# Editing a minibinder against a phage integrase domain protein

The target is a phage integrase N-terminal SAM-like domain-containing protein from Enterobacteriaceae.

Target sequence: MRASLLASLPYMMAEPTAFRWLCLQESLLKAPNTVEAYARGIDDWLRFCRQNDVSPTEASREILALYVRHLNISRNLAAASLRHRLTIVRWHCCK

Starting binder: NKLEEHEKFLDAARKVIMERAKSQGLEKYEKTFEKLFDEFKKALKKGPKAMKKVLKKAQKFLESLEDKDPKGAAIAEKMILYMKYMIAEAQ

In silico complex, binder last:
């Protein structure tokens, strides 16, 4: 993971459990671009949580579904961004 | 340029740790955290060996908090996590 990228992701940086999980992915020899995509995805999720007064570590299945719906409507994300959404679910489950 | 990137990350990490300490009423440790971050920032210019010496100081601080102040220990662990990342990037 590039240090300059991480410094530019304020919501991810403020959540040490997310940073710890990203370091774990790196130690498991995940590709650098993959781990960086995870970092961006988690930062965007944490921004959504902050804007909606949702605890990111206690998000329900309903809140995760709301976030996915928000991405589809507001961000017009292509199917290729499905990995981004799965990263958030995976991190949340492994926290 | 790489040094500049590492300094930006360290400054971001410092802000996270200092804000967490203040929010949890742990102002009594702020001077120690600031000192360790200052030493680590200087060590960035010297390389991984100097950085590891500062990491050892941070680990001793964590050890002094274990079983005595769990909230302080948890914050020290996060600081150490950021330092370990920086050392790995420097190698």
């Amino acid at each position: 993971m590039r240090a300059s990228l991480l410094a530019s992701l304020p919501y991810m940086m403020a959540e040490p459990t997310a940073f710890r999980w990203l370091c774990l992915q790196e130690s498991l020899l995940k590709a650098p671009n993959t781990v960086e995509a995870y970092a961006r995805g988690i930062d965007d999720w944490l921004r959504f949580c902050r804007q909606n007064d949702v605890s990111p570590t206690e998000a329900s299945r309903e809140i995760l579904a709301l976030y996915v719906r928000h991405l589809n409507i507001s961000r017009n994300l292509a199917a290729a961004s499905l990995r981004h959404r799965l990263t958030i679910v995976r991190w949340h489950c492994c926290k | 340029n790489k040094l500049e990137e590492h300094e930006k990350f360290l400054d971001a990490a410092r802000k996270v740790i200092m804000e967490r300490a203040k929010s949890q009423g742990l102002e009594k440790y702020e001077k120690t955290f600031e000192k360790l971050f200052d030493e680590f920032k200087k060590a960035l210019k010297k390389g991984p060996k100097a950085m590891k010496k500062v990491l050892k100081k941070a680990q001793k601080f964590l050890e002094s908090l274990e079983d005595k102040d769990p909230k302080g220990a948890a914050i020290a662990e996060k600081m150490i996590l950021y330092m370990k990342y920086m050392i790995a990037e420097a190698q």

All structures and binding changes described here are computed predictions, not laboratory observations.

## Round 1: p.Lys8Met and p.Tyr85His

Q: What happens with methionine at position 8 in the binder's helix 1 and histidine at 85 in its helix 4?

A: The pair is predicted to impair binding, so the starting design remains the running best. Binder Lys8 only grazes target Ala7, but Tyr85 rests against target Leu6 and Phe19 and hydrogen-bonds to the Met1 backbone. The variant cannot be placed reliably, though a smaller, more polar ring may suit this greasy patch poorly.

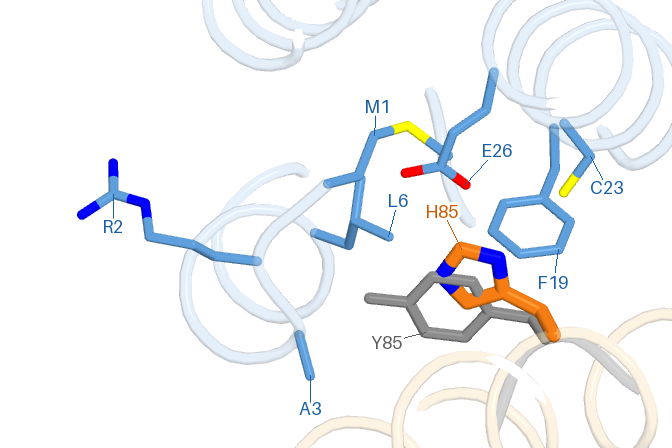
Edit p.Tyr85His overlaid on the earlier pose, with the old side chain gray, the new one orange, and target residues including Met1, Leu6 and Phe19 blue. Dashes in these pictures mark polar contacts in a single prediction; only those that persist from model to model count as bonds in the text.

## Round 2: p.Glu77Val and p.Glu89Ile

Q: How does the binder fare when two helix 4 glutamates become branched hydrophobic residues?

A: It is predicted to bind more weakly. Binder Glu77 has no stable target contact, while Glu89 lies near the target's similarly charged Glu26. Removing that repulsion might seem helpful, and with no dependable structure for the variant, the loss is unexplained.

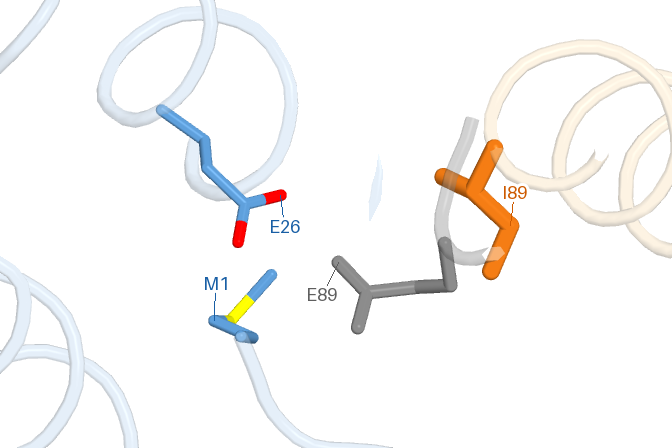
Edit p.Glu89Ile with target Met1 and Glu26.

## Round 3: p.Glu5Tyr and p.Phe9Met

Q: What if helix 1 gains a ring at position 5 and gives one up at 9?

A: Weaker binding is predicted. Binder Glu5 lies against target Ser4, and Phe9 nestles among target Ala3, Leu6, Met13 and Phe19. The new arrangement is uncertain, but flexible methionine may fill that site less well than a flat ring.

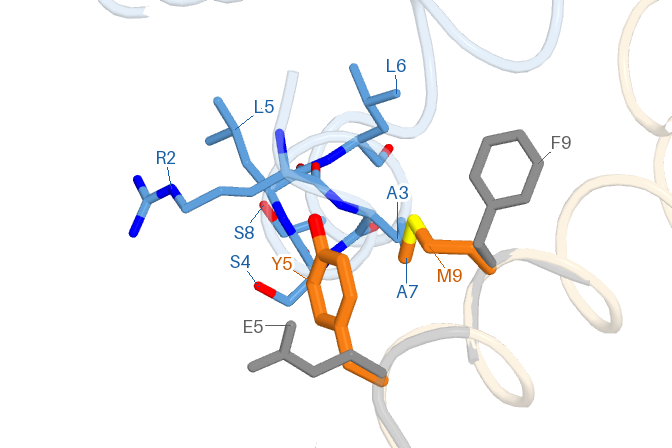
Edits p.Phe9Met and p.Glu5Tyr overlaid on the earlier pose, with target Ala3, Ser4 and Leu6.

## Round 4: p.Glu5Asn, p.Phe9Lys and p.Leu81Ala

Q: What do asparagine and lysine in helix 1 do alongside alanine in helix 4?

A: Together they are predicted to impair binding, and no trustworthy complex emerges. Lysine would bring charge into binder Phe9's hydrophobic site, while alanine would shorten the side chain that meets target Phe19 and Arg20. Either could be costly.

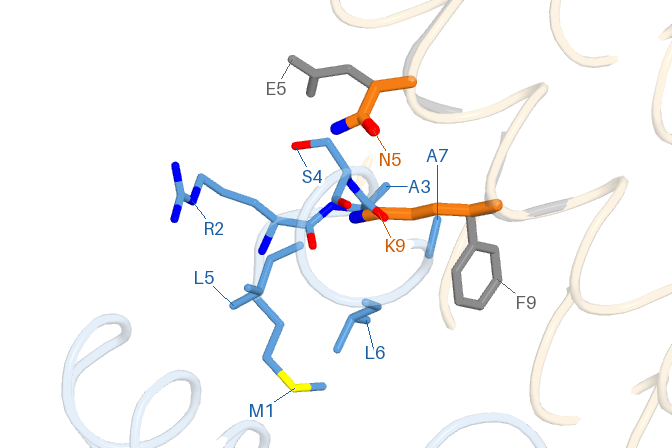
Edits p.Phe9Lys and p.Glu5Asn overlaid on the earlier pose, with target Ala3, Ser4 and Leu6.

## Round 5: p.Arg20Asn and p.Glu77Leu

Q: What follows from removing one charge each from helices 1 and 4?

A: The variant is predicted to bind more weakly. Binder Arg20 merely brushes target Ala14, and Glu77 has no lasting partner. These sparse contacts do not explain the result, and the variant's placement is unresolved.

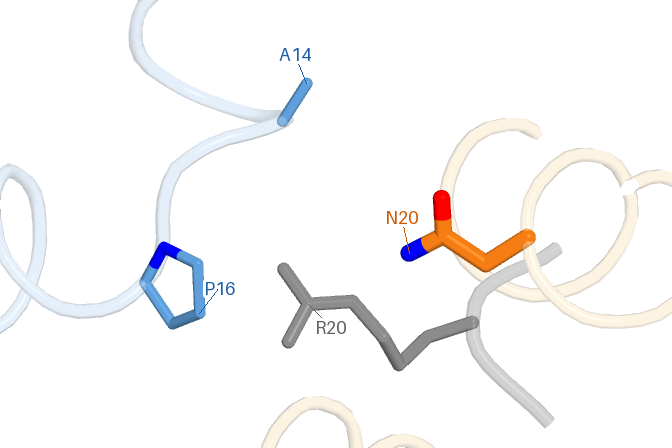
Edit p.Arg20Asn with target Ala14 and Pro16.

## Round 6: p.Glu77Ala and p.Leu81Lys

Q: How do alanine at 77 and lysine at 81 fare in helix 4?

A: They are predicted to impair binding. Binder Leu81 lies against target Phe19 and Arg20, so lysine could weaken nonpolar packing and put two positive charges close together. No reliable model of the variant confirms this.

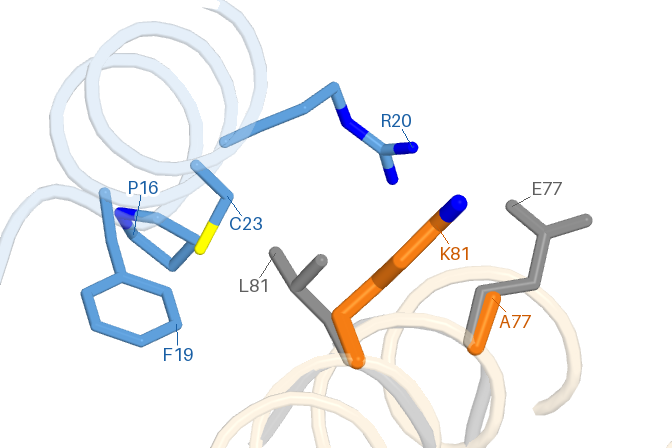
Edits p.Leu81Lys and p.Glu77Ala overlaid on the earlier pose, with target Pro16, Phe19 and Arg20.

## Round 7: p.Glu5Ile and p.Glu77Arg

Q: What if glutamate gives way to isoleucine in helix 1 and arginine in helix 4?

A: Binding is predicted to weaken, with the new contacts unknown. Isoleucine offers no polar group to target Ser4, which may matter, but the charge reversal at binder position 77 could also contribute.

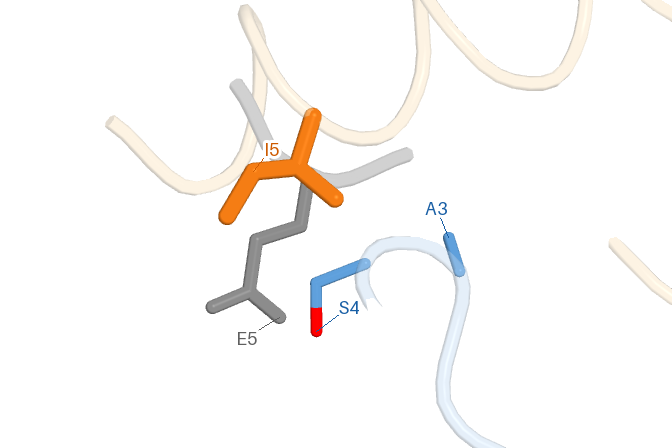
Edit p.Glu5Ile with target Ala3 and Ser4.

## Round 8: p.Glu5Pro and p.Tyr82Asp

Q: What comes of proline in helix 1 and aspartate in helix 4?

A: This design is predicted to bind more weakly and finds no clear position on the target. Binder Tyr82 touches target Phe19 and hydrogen-bonds to the Met13 backbone. Aspartate may be too short and charged for that spot, and proline may distort helix 1.

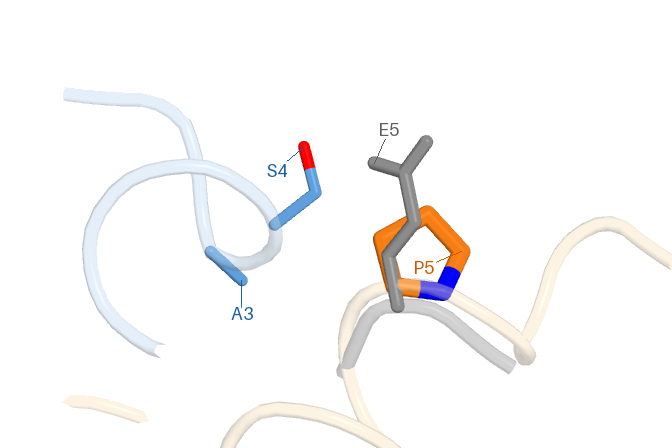
Edit p.Glu5Pro with target Ala3 and Ser4.

## Round 9: p.Lys78Ala and p.Glu89Tyr

Q: What happens when helix 4 trades two charges for alanine and tyrosine?

A: Predicted binding is about unchanged, and neither edit is kept. Binder Ala78 meets target Pro16 as lysine does. Tyr89 removes the like charge near target Glu26 but only skims Met1, Arg2 and Ala3. Binder Tyr85 also reaches target Cys23, without evident net benefit.

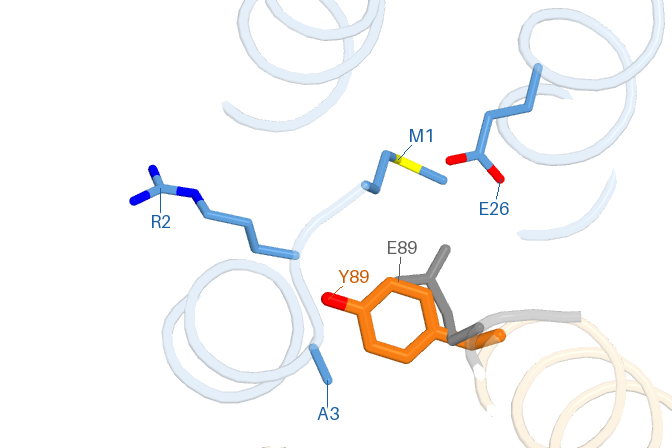
Edit p.Glu89Tyr with target Met1, Arg2, Ala3 and Glu26.

## Round 10: p.His6Val and p.Arg20Lys

Q: How does the binder respond to valine at 6 and lysine at 20, both in helix 1?

A: It is predicted to bind about as tightly, so the starting design stays. Before and after, position 6 just grazes target Ala3 and position 20 target Ala14, suggesting that both are peripheral. Binder Glu5 gains a hydrogen bond to target Ser4.

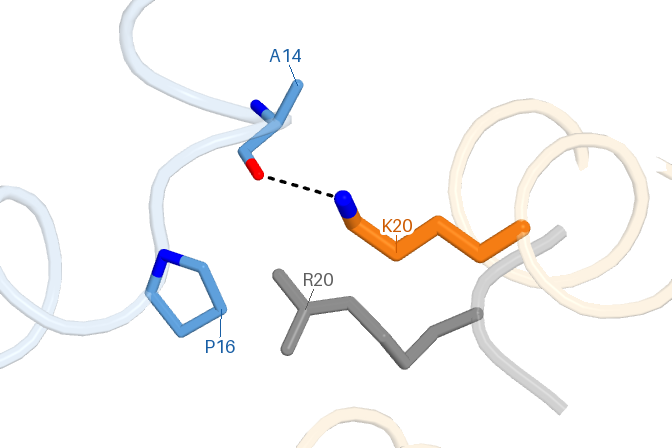
Edit p.Arg20Lys with target Ala14 and Pro16.

## Round 11: p.Lys78His and p.Tyr85Phe

Q: What do histidine at 78 and phenylalanine at 85 do in helix 4?

A: They are predicted to improve binding greatly, making this the running best. Binder His78 keeps the contact with target Pro16, adds Ala14 and hydrogen-bonds to the Met13 backbone. Phe85 loses tyrosine's bond to target Met1 but now touches Cys23 as well as Leu6 and Phe19. Elsewhere, binder Glu5 hydrogen-bonds to target Ser4, and binder Tyr82 settles against target Met13. Closer packing and the new bonds may both help, but neither edit can take sole credit.

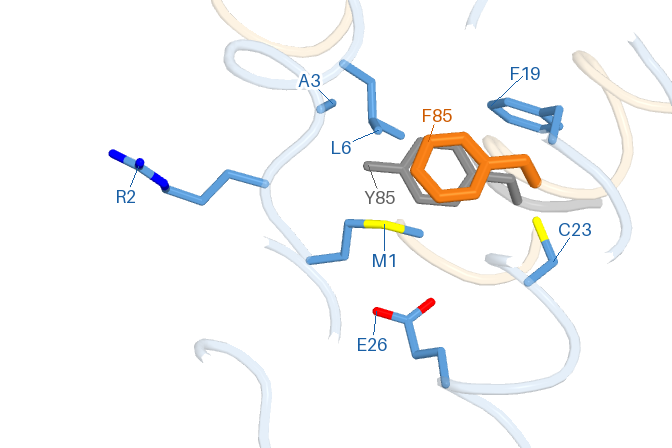
Edit p.Tyr85Phe with target Met1, Leu6, Phe19 and Cys23.

## Round 12: p.Glu5Leu and p.Phe9Met

Q: What if helix 1 carries leucine at 5 and methionine at 9?

A: The design is predicted to bind far more weakly. Binder Leu5 still meets target Ser4 but loses the hydrogen bond. Met9 reaches the same target residues as phenylalanine, and binder Ala12 gains contact with target Met13. The missing bond, a looser fit without the ring, or both may be responsible.

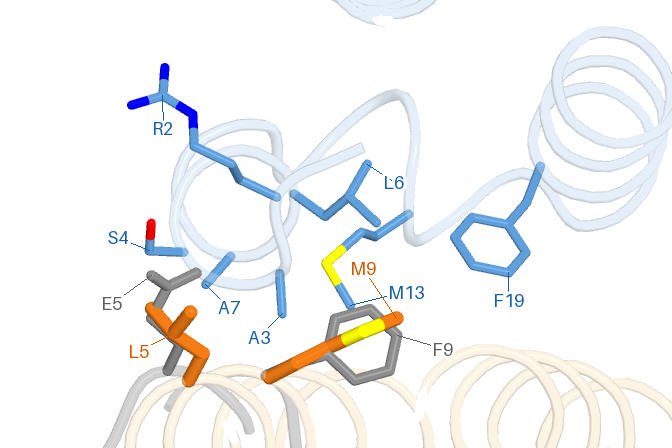
Edits p.Phe9Met and p.Glu5Leu with target Ser4, Leu6, Met13 and Phe19.

## Round 13: p.Tyr82Leu and p.Glu89Gln

Q: How do leucine at 82 and glutamine at 89 fare in helix 4?

A: Tighter binding is predicted, and both edits carry forward. Binder Leu82 stays against target Met13 and Phe19, though tyrosine's backbone hydrogen bond disappears. Gln89 removes the negative charge near target Glu26 and hydrogen-bonds to the Met1 backbone. Relief of repulsion may help outweigh the lost bonds, which include that of binder Glu5 to target Ser4.

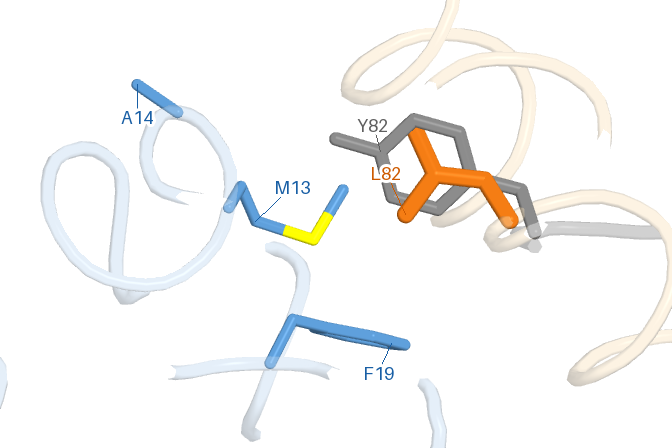
Edit p.Tyr82Leu with target Met13, Ala14 and Phe19.

## Round 14: p.Ala13Met, p.His78Trp and p.Leu81Tyr

Q: What follows from enlarging one side chain in helix 1 and two in helix 4?

A: The combination is predicted to impair binding severely. Binder Ala13 barely reaches target Met13, His78 bonds to that residue's backbone, and Leu81 fits against target Pro16, Phe19 and Arg20. Extra bulk could crowd these sites or break the bond, though the variant's geometry is too uncertain to tell.

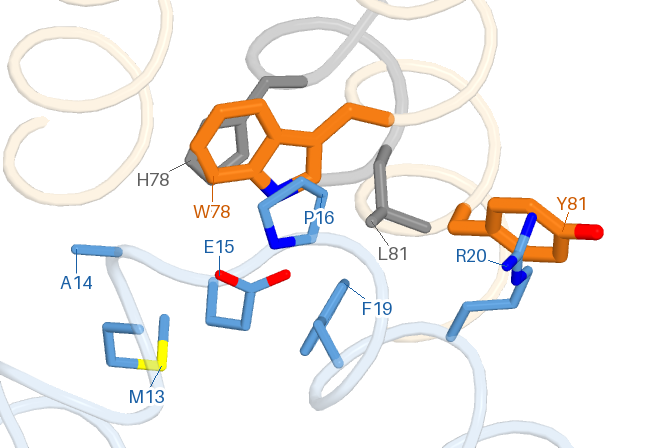
Edits p.His78Trp and p.Leu81Tyr with target Met13, Pro16, Phe19 and Arg20.

## Round 15: p.Phe9Tyr and p.Leu81Ile

Q: What comes of adding a hydroxyl in helix 1 and moving a side-chain branch in helix 4?

A: Much weaker binding is predicted, with no convincing complex. Tyrosine might bury a polar group beside target Leu6, Met13 and Phe19. Isoleucine, branched nearer the backbone, might not reproduce binder Leu81's fit.

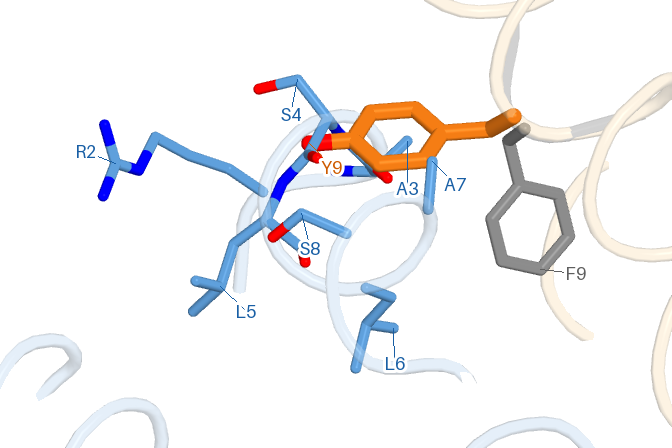
Edit p.Phe9Tyr overlaid on the earlier pose, with target Ala3, Leu6 and Ala7.

## Round 16: p.Val16Ile, p.Arg20Asn and p.Phe85Trp

Q: What happens with isoleucine and asparagine in helix 1 and tryptophan in helix 4?

A: The design is predicted to bind more tightly and becomes the running best. Binder Ile16 retains valine's contacts with target Met13 and Ala14, while Asn20 gives up a faint touch on target Pro16. Trp85 keeps target Ala3, Leu6, Phe19 and Cys23, adds Met1 and hydrogen-bonds to Glu26. Binder Gln89 loses its bond to target Met1, and Glu5 regains its bond to target Ser4. Tryptophan's broad ring and NH donor plausibly help, though the edit is not tested alone.

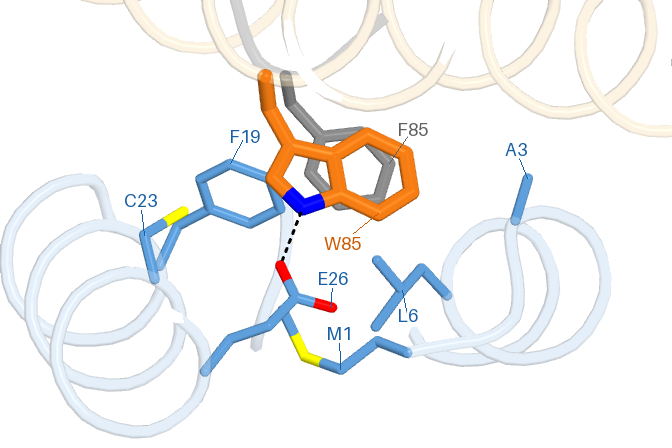
Edit p.Phe85Trp with target Met1, Leu6, Phe19, Cys23 and Glu26.

## Round 17: p.Glu5Asn and p.Phe9Tyr

Q: How does the binder respond to asparagine at 5 and tyrosine at 9 in helix 1?

A: It is predicted to bind far more weakly, and its placement is doubtful. The shorter asparagine may miss target Ser4. Binder Tyr9 also appears in round 15's large loss, suggesting that its hydroxyl suits the hydrophobic site poorly.

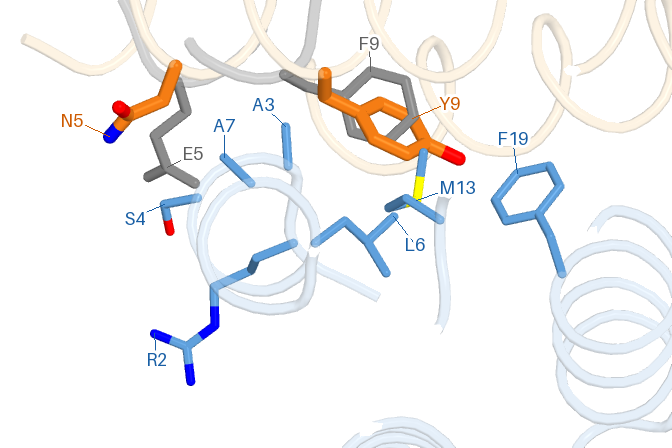
Edits p.Phe9Tyr and p.Glu5Asn with target Ser4, Leu6, Met13 and Phe19.

## Round 18: p.Glu5Gln and p.Ile16Leu

Q: What if two helix 1 residues become close chemical relatives?

A: The swaps are predicted to impair binding sharply. Binder Gln5 lacks the hydrogen bond to target Ser4, and Leu16 keeps target Met13 but loses Ala14. Binder Phe9 and Ala12 also part from target Phe19 and Ala7 respectively, while binder His6 settles onto target Ala3. This suggests a shift in how helix 1 sits.

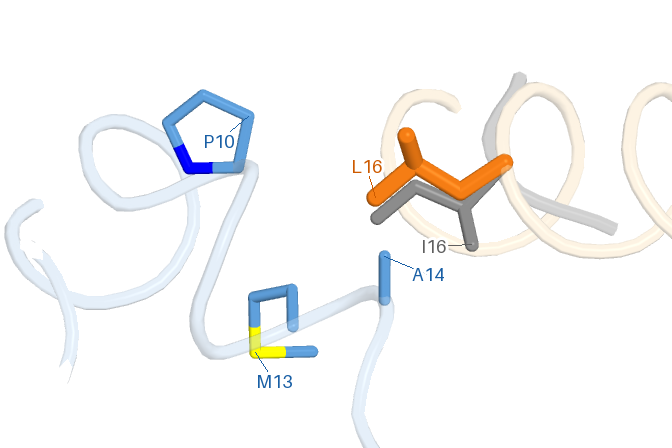
Edit p.Ile16Leu with target Pro10, Met13 and Ala14.

## Round 19: p.Ala13Asn and p.Leu81Ile

Q: What do asparagine in helix 1 and isoleucine in helix 4 do together?

A: Binding is predicted to be much weaker, and the new contacts cannot be established. Asparagine would put a polar group near target Met13. As in round 15, isoleucine may fit target Pro16, Phe19 and Arg20 less well than leucine.

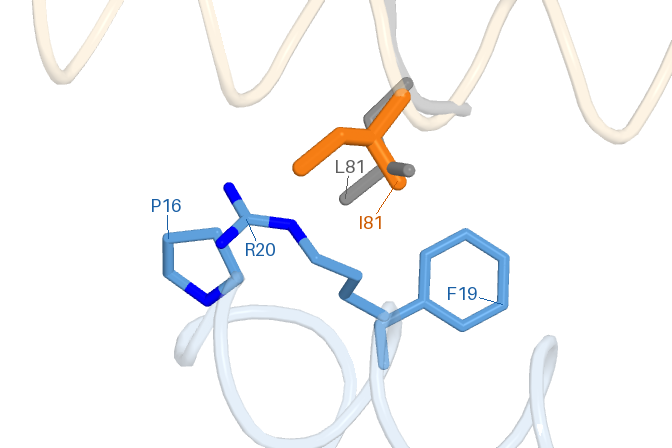
Edit p.Leu81Ile with target Pro16, Phe19 and Arg20.

## The final design

The overall best comes from round 16 and is predicted to bind far more tightly than the start. It carries p.Val16Ile, p.Arg20Asn, p.Lys78His, p.Tyr82Leu, p.Tyr85Trp and p.Glu89Gln.

Final binder: NKLEEHEKFLDAARKIIMENAKSQGLEKYEKTFEKLFDEFKKALKKGPKAMKKVLKKAQKFLESLEDKDPKGAAIAEHMILLMKWMIAQAQ

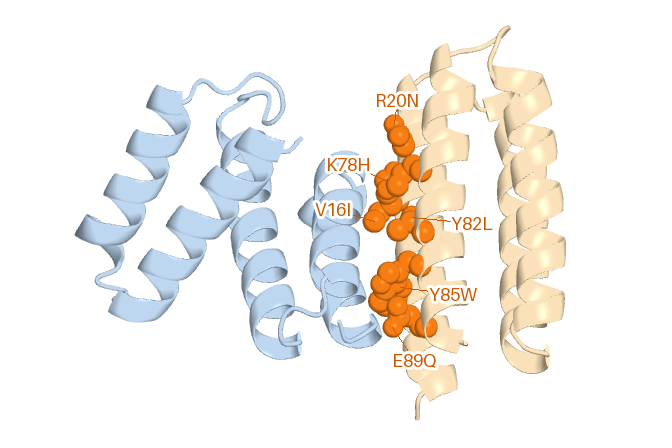
The final complex, with the target pale blue, the binder pale orange and side chains that differ from the start as orange spheres.

## What this target wants from a binder

The predictions favor a closely fitted hydrophobic face over target Leu6, Met13 and Phe19, edged with hydrogen bonds. Because the edits come in groups, preferences at single positions are inferences.

On binder helix 1, they favor glutamate at 5 to bond with target Ser4, phenylalanine at 9 in the nonpolar center, alanine at 12 against target Ala7 and Met13, and a beta-branched isoleucine or valine at 16.

On helix 4, they favor histidine at 78 to bond with the target's Met13 backbone, leucines at 81 and 82 against target Phe19, and a large aromatic at 85, where tryptophan also bonds to target Glu26. Neutral glutamine at 89 avoids repelling that same glutamate.

The predictions argue against replacing binder Glu5, putting charged or polar groups at 9, reshaping Leu81, or placing aspartate at 82. Even conservative swaps, such as tyrosine at 9, leucine at 16 and isoleucine at 81, accompany large predicted losses.